# Designing a minibinder for a DUF3243 domain-containing protein

The target is a DUF3243 domain-containing protein from Bacillota, possibly a single domain of it.

Target sequence: MNTSHITEGLDPRKAALINNFANIAKGKGSDEMLPLLLAVSNKAKKEGISFTQDETNAIINILRDDMNPEQQGKLDLFMQMLKNA

Starting binder: SEKIIKFLKKILKIFIKIFEAILEGEERAAKKNGKESKEDKEAYKDFKKEVKYFKKQRKESKDEKKLKELVKEAKKDLRNIFPLLLISKIIQ

Structure prediction before any mutation:
Amino acid sequence: MNTSHITEGLDPRKAALINNFANIAKGKGSDEMLPLLLAVSNKAKKEGISFTQDETNAIINILRDDMNPEQQGKLDLFMQMLKNA
Amino acid sequence: SEKIIKFLKKILKIFIKIFEAILEGEERAAKKNGKESKEDKEAYKDFKKEVKYFKKQRKESKDEKKLKELVKEAKKDLRNIFPLLLISKIIQ
């Protein structure tokens, strides 16, 4: 997966976090991904890195294109819940 | 108002359930692999403490302002976690 279109326009620190996550995640099974996810998220929190709602929406919209209609529907409902919260 | 408090607690419950699923997945991965780095253990410990705090406040708080702040905090955590989670699913 090429992450350049996902990270375009992001703060360099945020782009680096996504690229590092994606690069390390290559070739890992699902059992290995959750520890990586928590470690990257904890590092971001410690460094004061936080994605805005607009940034999260932009990333999710890009990833949405790789989903089937059922997955897209579930994602849209989840994003609506986050927006309304 | 009591209606708003119930609504905020309902929203916070949904976020807590998502966070608990992440913690359970980490626990399964740790048992299967048997090895975790110091950074992985620290991240798990910190996140588990935070989720415990959300659960306690959801049950005990009657303060609308406090619950709004907790929902904002949970939403901020999820905004950082969810894009990475989606990326991991697509890479798989």

Every structure and outcome here is a computed prediction, and none rests on a binding measurement.

## The binder's third helix and tail

Round 1 puts tyrosine in place of the binder's Leu86, in helix 3, and the design ranks worse than the start. Neither version settles into a reliable position on the target, so contacts cannot explain the difference. The starting design remains the running best.

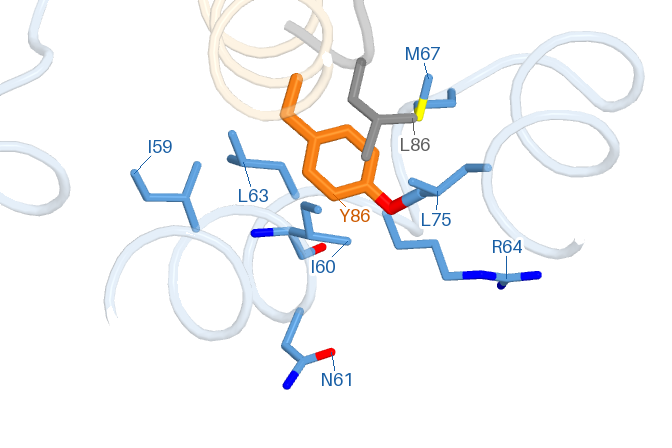
Tyrosine in place of binder Leu86 near the target's Ile60, Leu63 and Met67, with the old side chain gray, the new one orange and target residues blue. Each close-up shows one of several predicted models, with close polar atoms joined by dashes; some don't hold up in repeat predictions, and the text doesn't count them.

Round 2 tries valine in place of Pro83, in the same helix, and is predicted to bind far better. The binder now has a defined pose, with Val83 resting against the target's Phe51 and Thr56. Proline lacks a backbone amide hydrogen and disrupts helices, so valine plausibly steadies helix 3 while offering a compact nonpolar surface. This design becomes the running best.

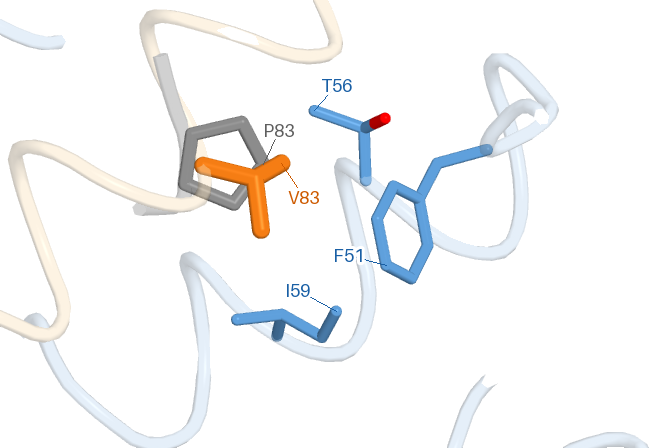
Valine in place of binder Pro83, with the target's Phe51, Thr56 and Ile59.

Round 3 combines tyrosine in place of Phe82 with glutamate in place of Gln92, in the tail. The predicted effect is negative. Phe82 lies among the target's Ile60, Leu75, Phe78 and Met79, and tyrosine loses Met79. Glu92 gives up glutamine's contact with target Met33 and only grazes Ser30, although binder Ile18 gains target Met81. Either a hydroxyl in oily surroundings or the new charge could be responsible, and neither replacement is kept.

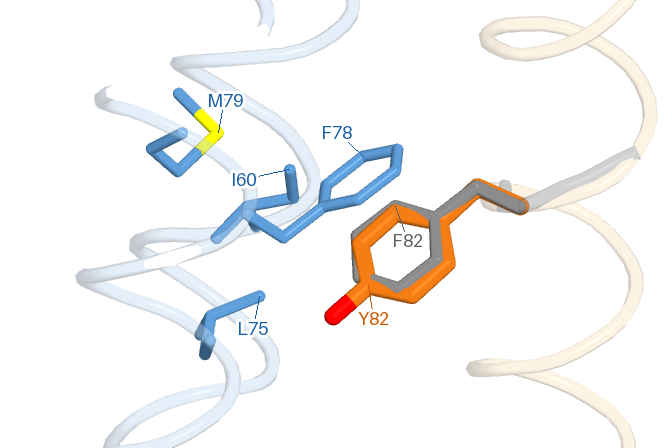
Tyrosine in place of binder Phe82, with the target's Ile60, Leu75, Phe78 and Met79.

In round 4, lysine in place of Ile87 ranks far worse than the running best. Isoleucine sits against the target's Ile18 and Phe21, whereas with lysine the binder no longer has a dependable pose. Burying a charge against these hydrophobic side chains is probably too costly, and Ile87 stays.

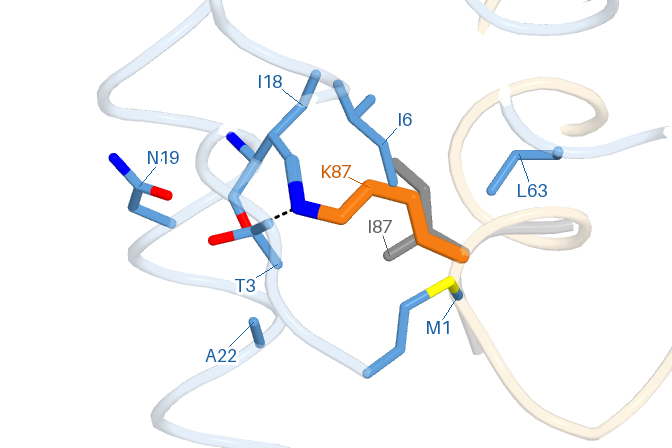
Lysine in place of binder Ile87, with target residues including Ile6, Ile18 and Ala22.

Valine in place of Ser88, in round 5, is predicted to weaken binding greatly. Both side chains touch the target's Phe21 and Met33, but binder Gln92 loses its own contact with Met33. The branched valine may crowd a space that suits serine, though the contacts hardly explain so large a drop. Serine is retained.

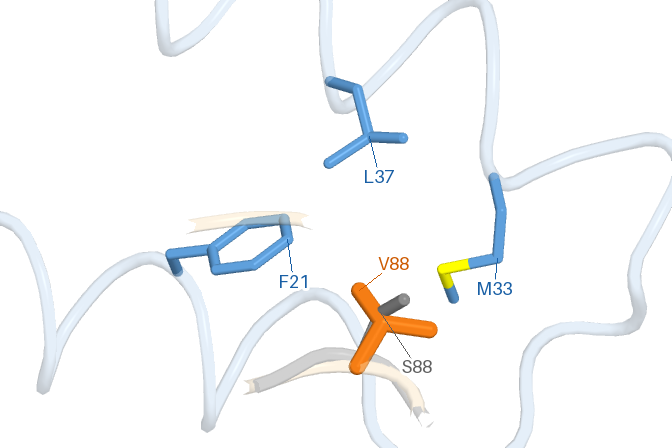
Valine in place of binder Ser88, with the target's Phe21, Met33 and Leu37.

## The target's Pro35 patch and the length of binder helix 3

Round 6 pairs tyrosine in place of Glu26, in helix 1, with glycine in place of Asn80, in helix 3. The design ranks about level with the running best. Tyr26 keeps the target's Pro35 and Leu38 but loses Leu34. Gly80 merely brushes target Phe51, giving up asparagine's contact with Ser50 and its hydrogen bonds to the backbone of Ile49 and Phe51. Elsewhere, binder Leu86 gains target Met67 and Val83 loses target Thr56. The replacements may be individually harmless or may offset each other, and neither is carried forward.

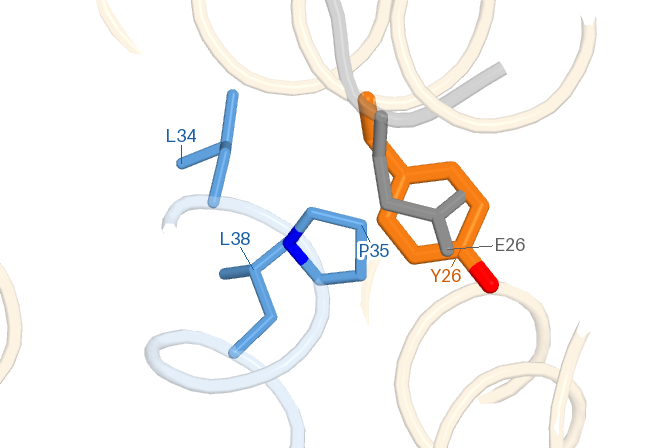
Tyrosine in place of binder Glu26, with the target's Leu34, Pro35 and Leu38.

With valine in place of Ile91, near the end of helix 3, round 7 is predicted to bind better. Isoleucine touches the target's Ala22, Ala25 and Lys26. Valine keeps the alanines and drops Lys26 in this model, while binder Ile87 gains Ala22. The shorter side chain may let the helix settle closer to this shallow surface. Val91 joins the running best.

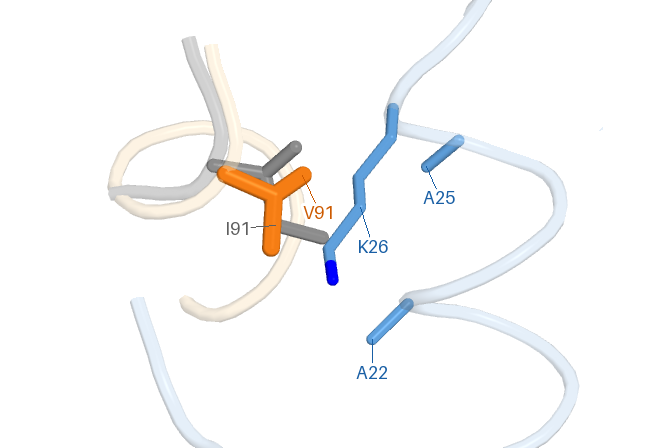
Valine in place of binder Ile91, with the target's Ala22, Ala25 and Lys26.

Round 8 introduces methionine in place of Ile87, and the predicted effect is strongly negative. Methionine still meets the target's Ile6, Ile18 and Phe21 but misses Ala22, and binder Gln92 loses a hydrogen bond to the backbone of target Lys28. Together with the lysine result, this suggests that the site prefers isoleucine's compact, branched shape to a long flexible chain, even a nonpolar one. The replacement is dropped.

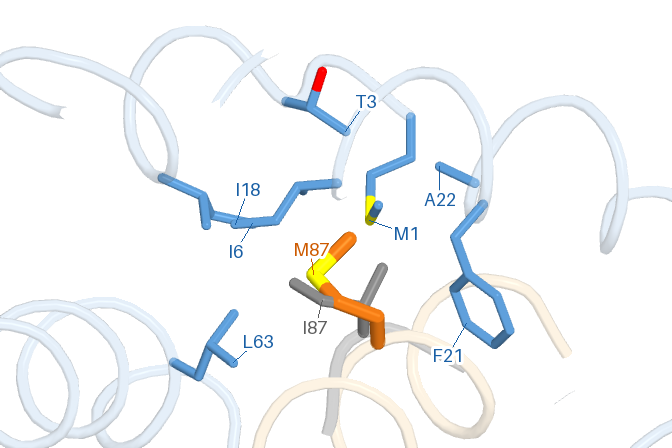
Methionine in place of binder Ile87, with the target's Ile6, Ile18, Phe21 and Ala22.

Leucine in place of Ile81, in round 9, leaves predicted binding essentially unchanged. The helix 3 side chain trades the target's Leu37 for Ser41, and binder Leu84 also loses Leu37. The position seems to accept either isomer, and the running best keeps isoleucine.

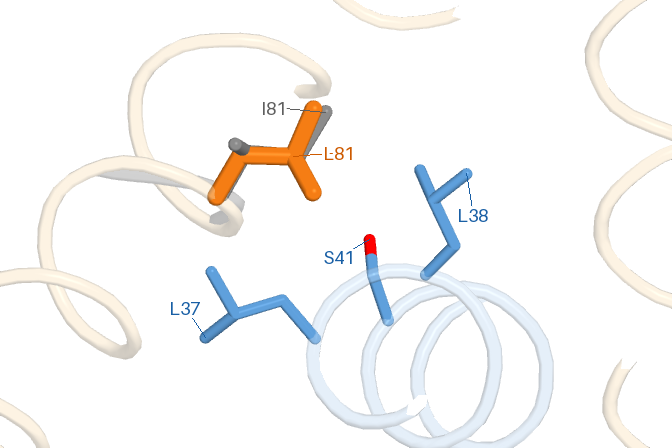
Leucine in place of binder Ile81, with the target's Leu37, Leu38 and Ser41.

Round 10 has asparagine in place of both Asp40, in helix 2, and Asp77, in helix 3. It ranks about the same. Position 40 touches the target's Pro35 either way, but Asn77 only skims target Lys45, with which aspartate forms a salt bridge. Binder Ala43, Asp46 and Gln92 also lose their respective contacts with target Leu38, Asn42 and Lys28. The salt bridge may be worth little because water competes for both charges. Both aspartates remain.

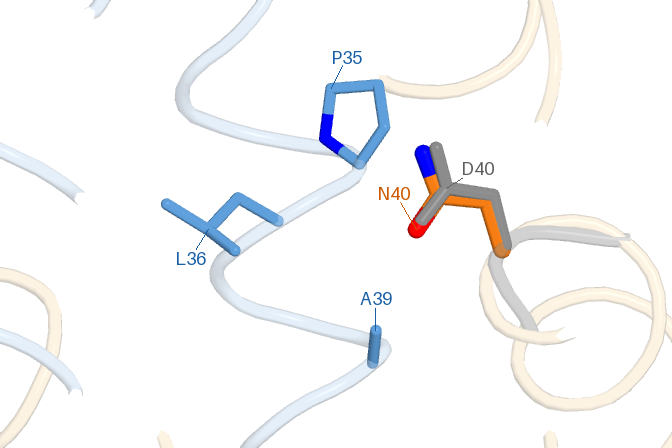
Asparagine in place of binder Asp40, with the target's Pro35, Leu36 and Ala39.

## Around the target's Leu63 and Met67

In round 11, alanine in place of Leu86 is predicted to strengthen binding. Leucine presses against the target's Ile60, Leu63 and Leu75, while alanine makes only light contact with Ile60, Leu63 and Met67. Binder Ile90 gains target Asp66, though Asn80 loses target Ser50 and Gln92 loses its hydrogen bond to target Lys28. A small, helix-favoring residue may relieve crowding here. That would fit the tyrosine result in round 1, although that design had no reliable pose. Ala86 enters the running best.

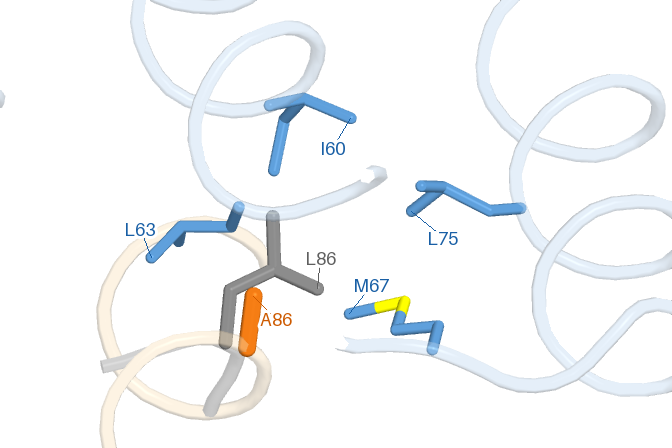
Alanine in place of binder Leu86, with the target's Ile60, Leu63, Met67 and Leu75.

Round 12 brings lysine in place of Ile11, in helix 1, and alanine in place of Ile90, in helix 3. The pair ranks better. Lys11 preserves the contact with the target's Ala85, while Ala90 keeps Leu63 and lets go of Met1 and Asp66. Helix 1 appears to shift: its Ile14 gains target Met81 and Ala85, and its Ala21 gains Phe78, while its Phe15 loses Met81 and its Glu26 loses Pro35 and Leu38. Lysine may suit an exposed edge, or alanine may allow a closer fit, but their effects cannot be separated. Both pass into the running best.

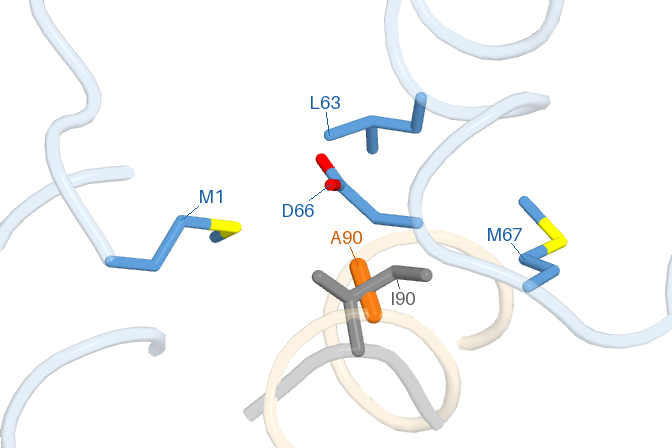
Alanine in place of binder Ile90, with the target's Met1, Leu63, Asp66 and Met67.

Glycine in place of Lys89 and valine in place of Gln92 make up round 13, which is predicted to bind much worse. Lysine lies along the target's Met67 and Gln71, whereas glycine scarcely reaches them or Asp66. Val92 loses target Met33 and just brushes Lys28. Binder Ile18, Ala21 and Ile22 all lose target Phe78, although Glu26 regains target Pro35 and Leu38 and Asp77 rests against target Lys45. Glycine could loosen the helix end, but the valine may matter too. Neither is kept.

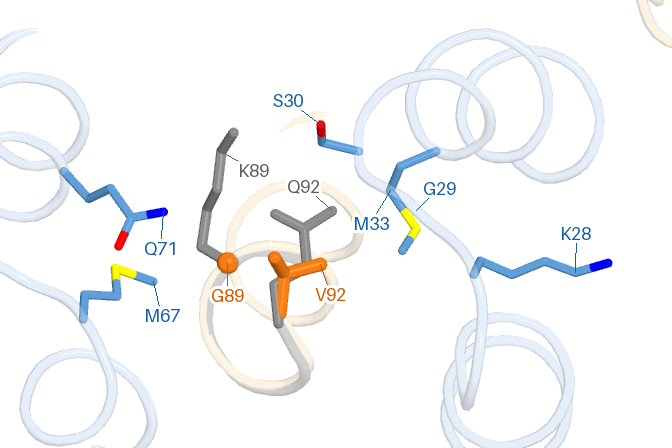
Glycine in place of binder Lys89 and valine in place of Gln92, with target residues including Lys28, Met33, Met67 and Gln71.

## Binder helix 2 and its neighboring helices

Round 14 uses glutamate in place of Asp40, and the predicted effect is neutral. Both acids touch the target's Pro35 and Leu36. Nearby, binder Ile22 gains target Leu38 and Glu26 gains Pro35 and Leu38, while binder Ala21 and Ile22 lose target Phe78 and Glu36 loses Pro35. Given round 10 as well, position 40 appears tolerant of modest polar changes. The running best is unchanged.

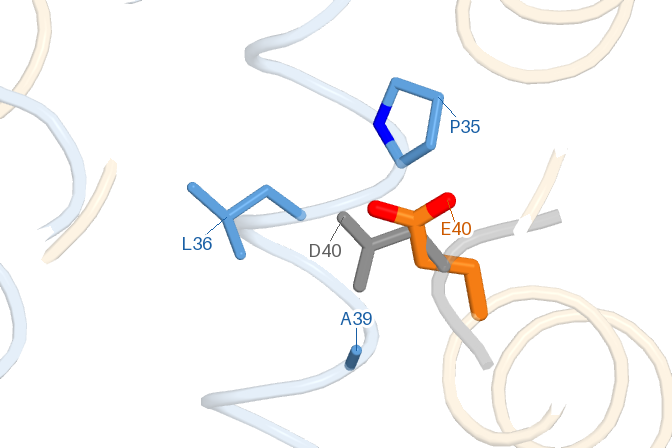
Glutamate in place of binder Asp40, with the target's Pro35, Leu36 and Ala39.

In round 15, phenylalanine in place of Tyr44, in helix 2, ranks far worse. Tyrosine covers the target's Leu34 and Pro35, but phenylalanine holds only Leu34. Binder Glu36 loses target Pro35 and Asp40 loses target Leu36, while Asn33 gains target Asp31. Binder Arg79 moves its hydrogen bond from the backbone of target Phe51 to Gln53. The missing hydroxyl may help seat this part of the binder, though no hydrogen bond from it to the target is seen. Tyr44 stays.

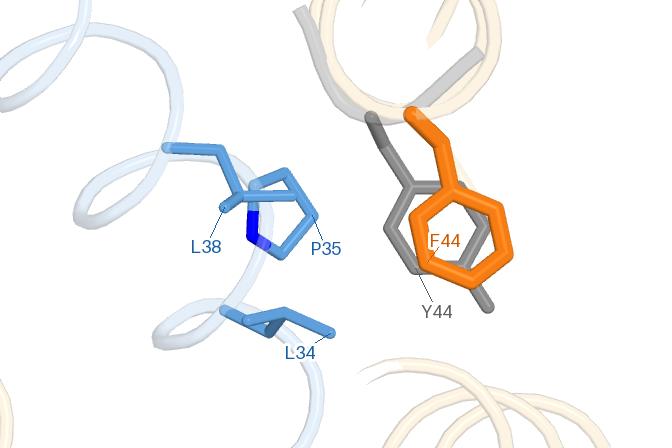
Phenylalanine in place of binder Tyr44, with the target's Leu34, Pro35 and Leu38.

Tyrosine in place of Lys89, in round 16, is predicted to weaken binding. The ring keeps the target's Met67 and Gln71 and adds Leu75. Binder Asp77 also gains packing against target Lys45, while Asp40 loses target Leu36. These contacts do not explain the decline, but lysine's flexible stem and charged tip may suit a partly exposed site better. Lysine is retained.

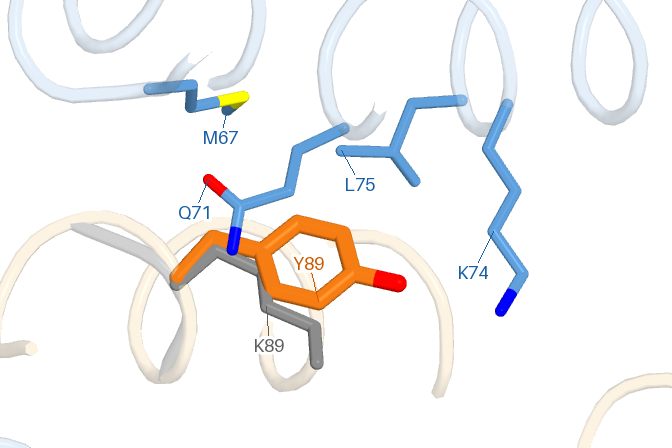
Tyrosine in place of binder Lys89, with the target's Met67, Gln71, Lys74 and Leu75.

Round 17 combines alanine in place of Phe15, in helix 1, with methionine in place of Ile87, and the design ranks worse. Phenylalanine touches the target's Leu82 and Ala85, while alanine makes no lasting contact. Met87 matches isoleucine's contacts with target Ile18, Phe21 and Ala22, so losing Ala22 is not inevitable with methionine. Binder Lys11 gains hydrogen bonds to the backbone of target Asn84 and Ala85, and Asn33 gains target Asp31. However, binder Glu36, Asp40 and Ala43 lose target Pro35, Leu36 and Leu38, respectively. Methionine's poor showing alone in round 8 leaves the cost of removing Phe15 uncertain. Neither replacement is kept.

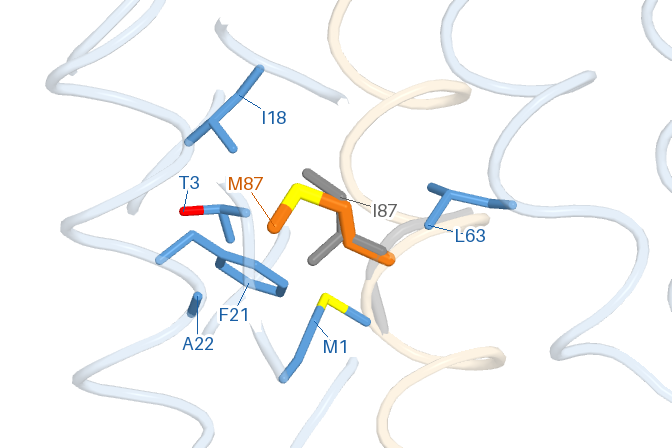
Methionine in place of binder Ile87, with the target's Ile18, Phe21, Ala22 and Leu63.

## The whole interface

The best design overall comes from round 12 and carries the replacements Lys11, Val83, Ala86, Ala90 and Val91. It ranks far better than the start, and its interface is predicted with confidence.

Final binder: SEKIIKFLKKKLKIFIKIFEAILEGEERAAKKNGKESKEDKEAYKDFKKEVKYFKKQRKESKDEKKLKELVKEAKKDLRNIFVLLAISKAVQ

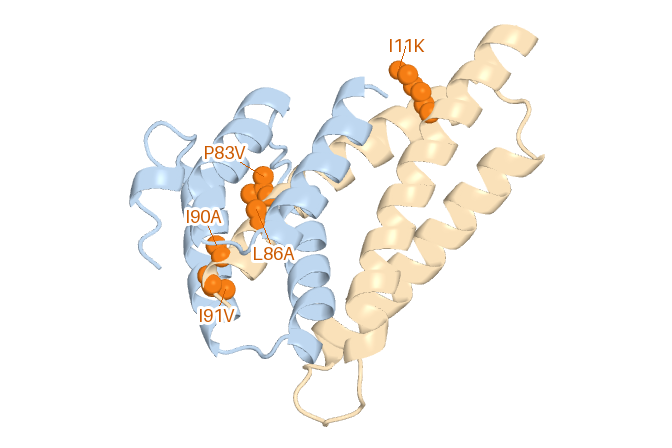
The final complex, with the target pale blue, the binder pale orange and side chains that differ from the start as orange spheres.

The predictions favor an interface built around binder helix 3. Its Phe82 and Leu85 meet the target's Phe78, Val83 meets Phe51 and Thr56, and Leu84 and Ile87 meet Phe21. Branched nonpolar side chains suit positions 83 and 87, while smaller ones suit the nearby sites: alanine at 86, serine at 88, valine at 91 and possibly alanine at 90. Lysine is preferred at 89.

On the flanks, hydrophobic residues of binder helix 1 cover the target's Phe78, Met81 and Leu82, and helix 2 is best served by tyrosine at 44, against the target's Leu34 and Pro35. Binder positions 40 and 81 accept conservative changes, and the salt bridge from Asp77 appears dispensable.

The predictions argue against proline at 83, lysine or methionine at 87, bulkier residues at 86 and 88, tyrosine at 89 and phenylalanine at 44. Overall, they favor a regular helix with closely fitting side chains over one that simply touches more of the target.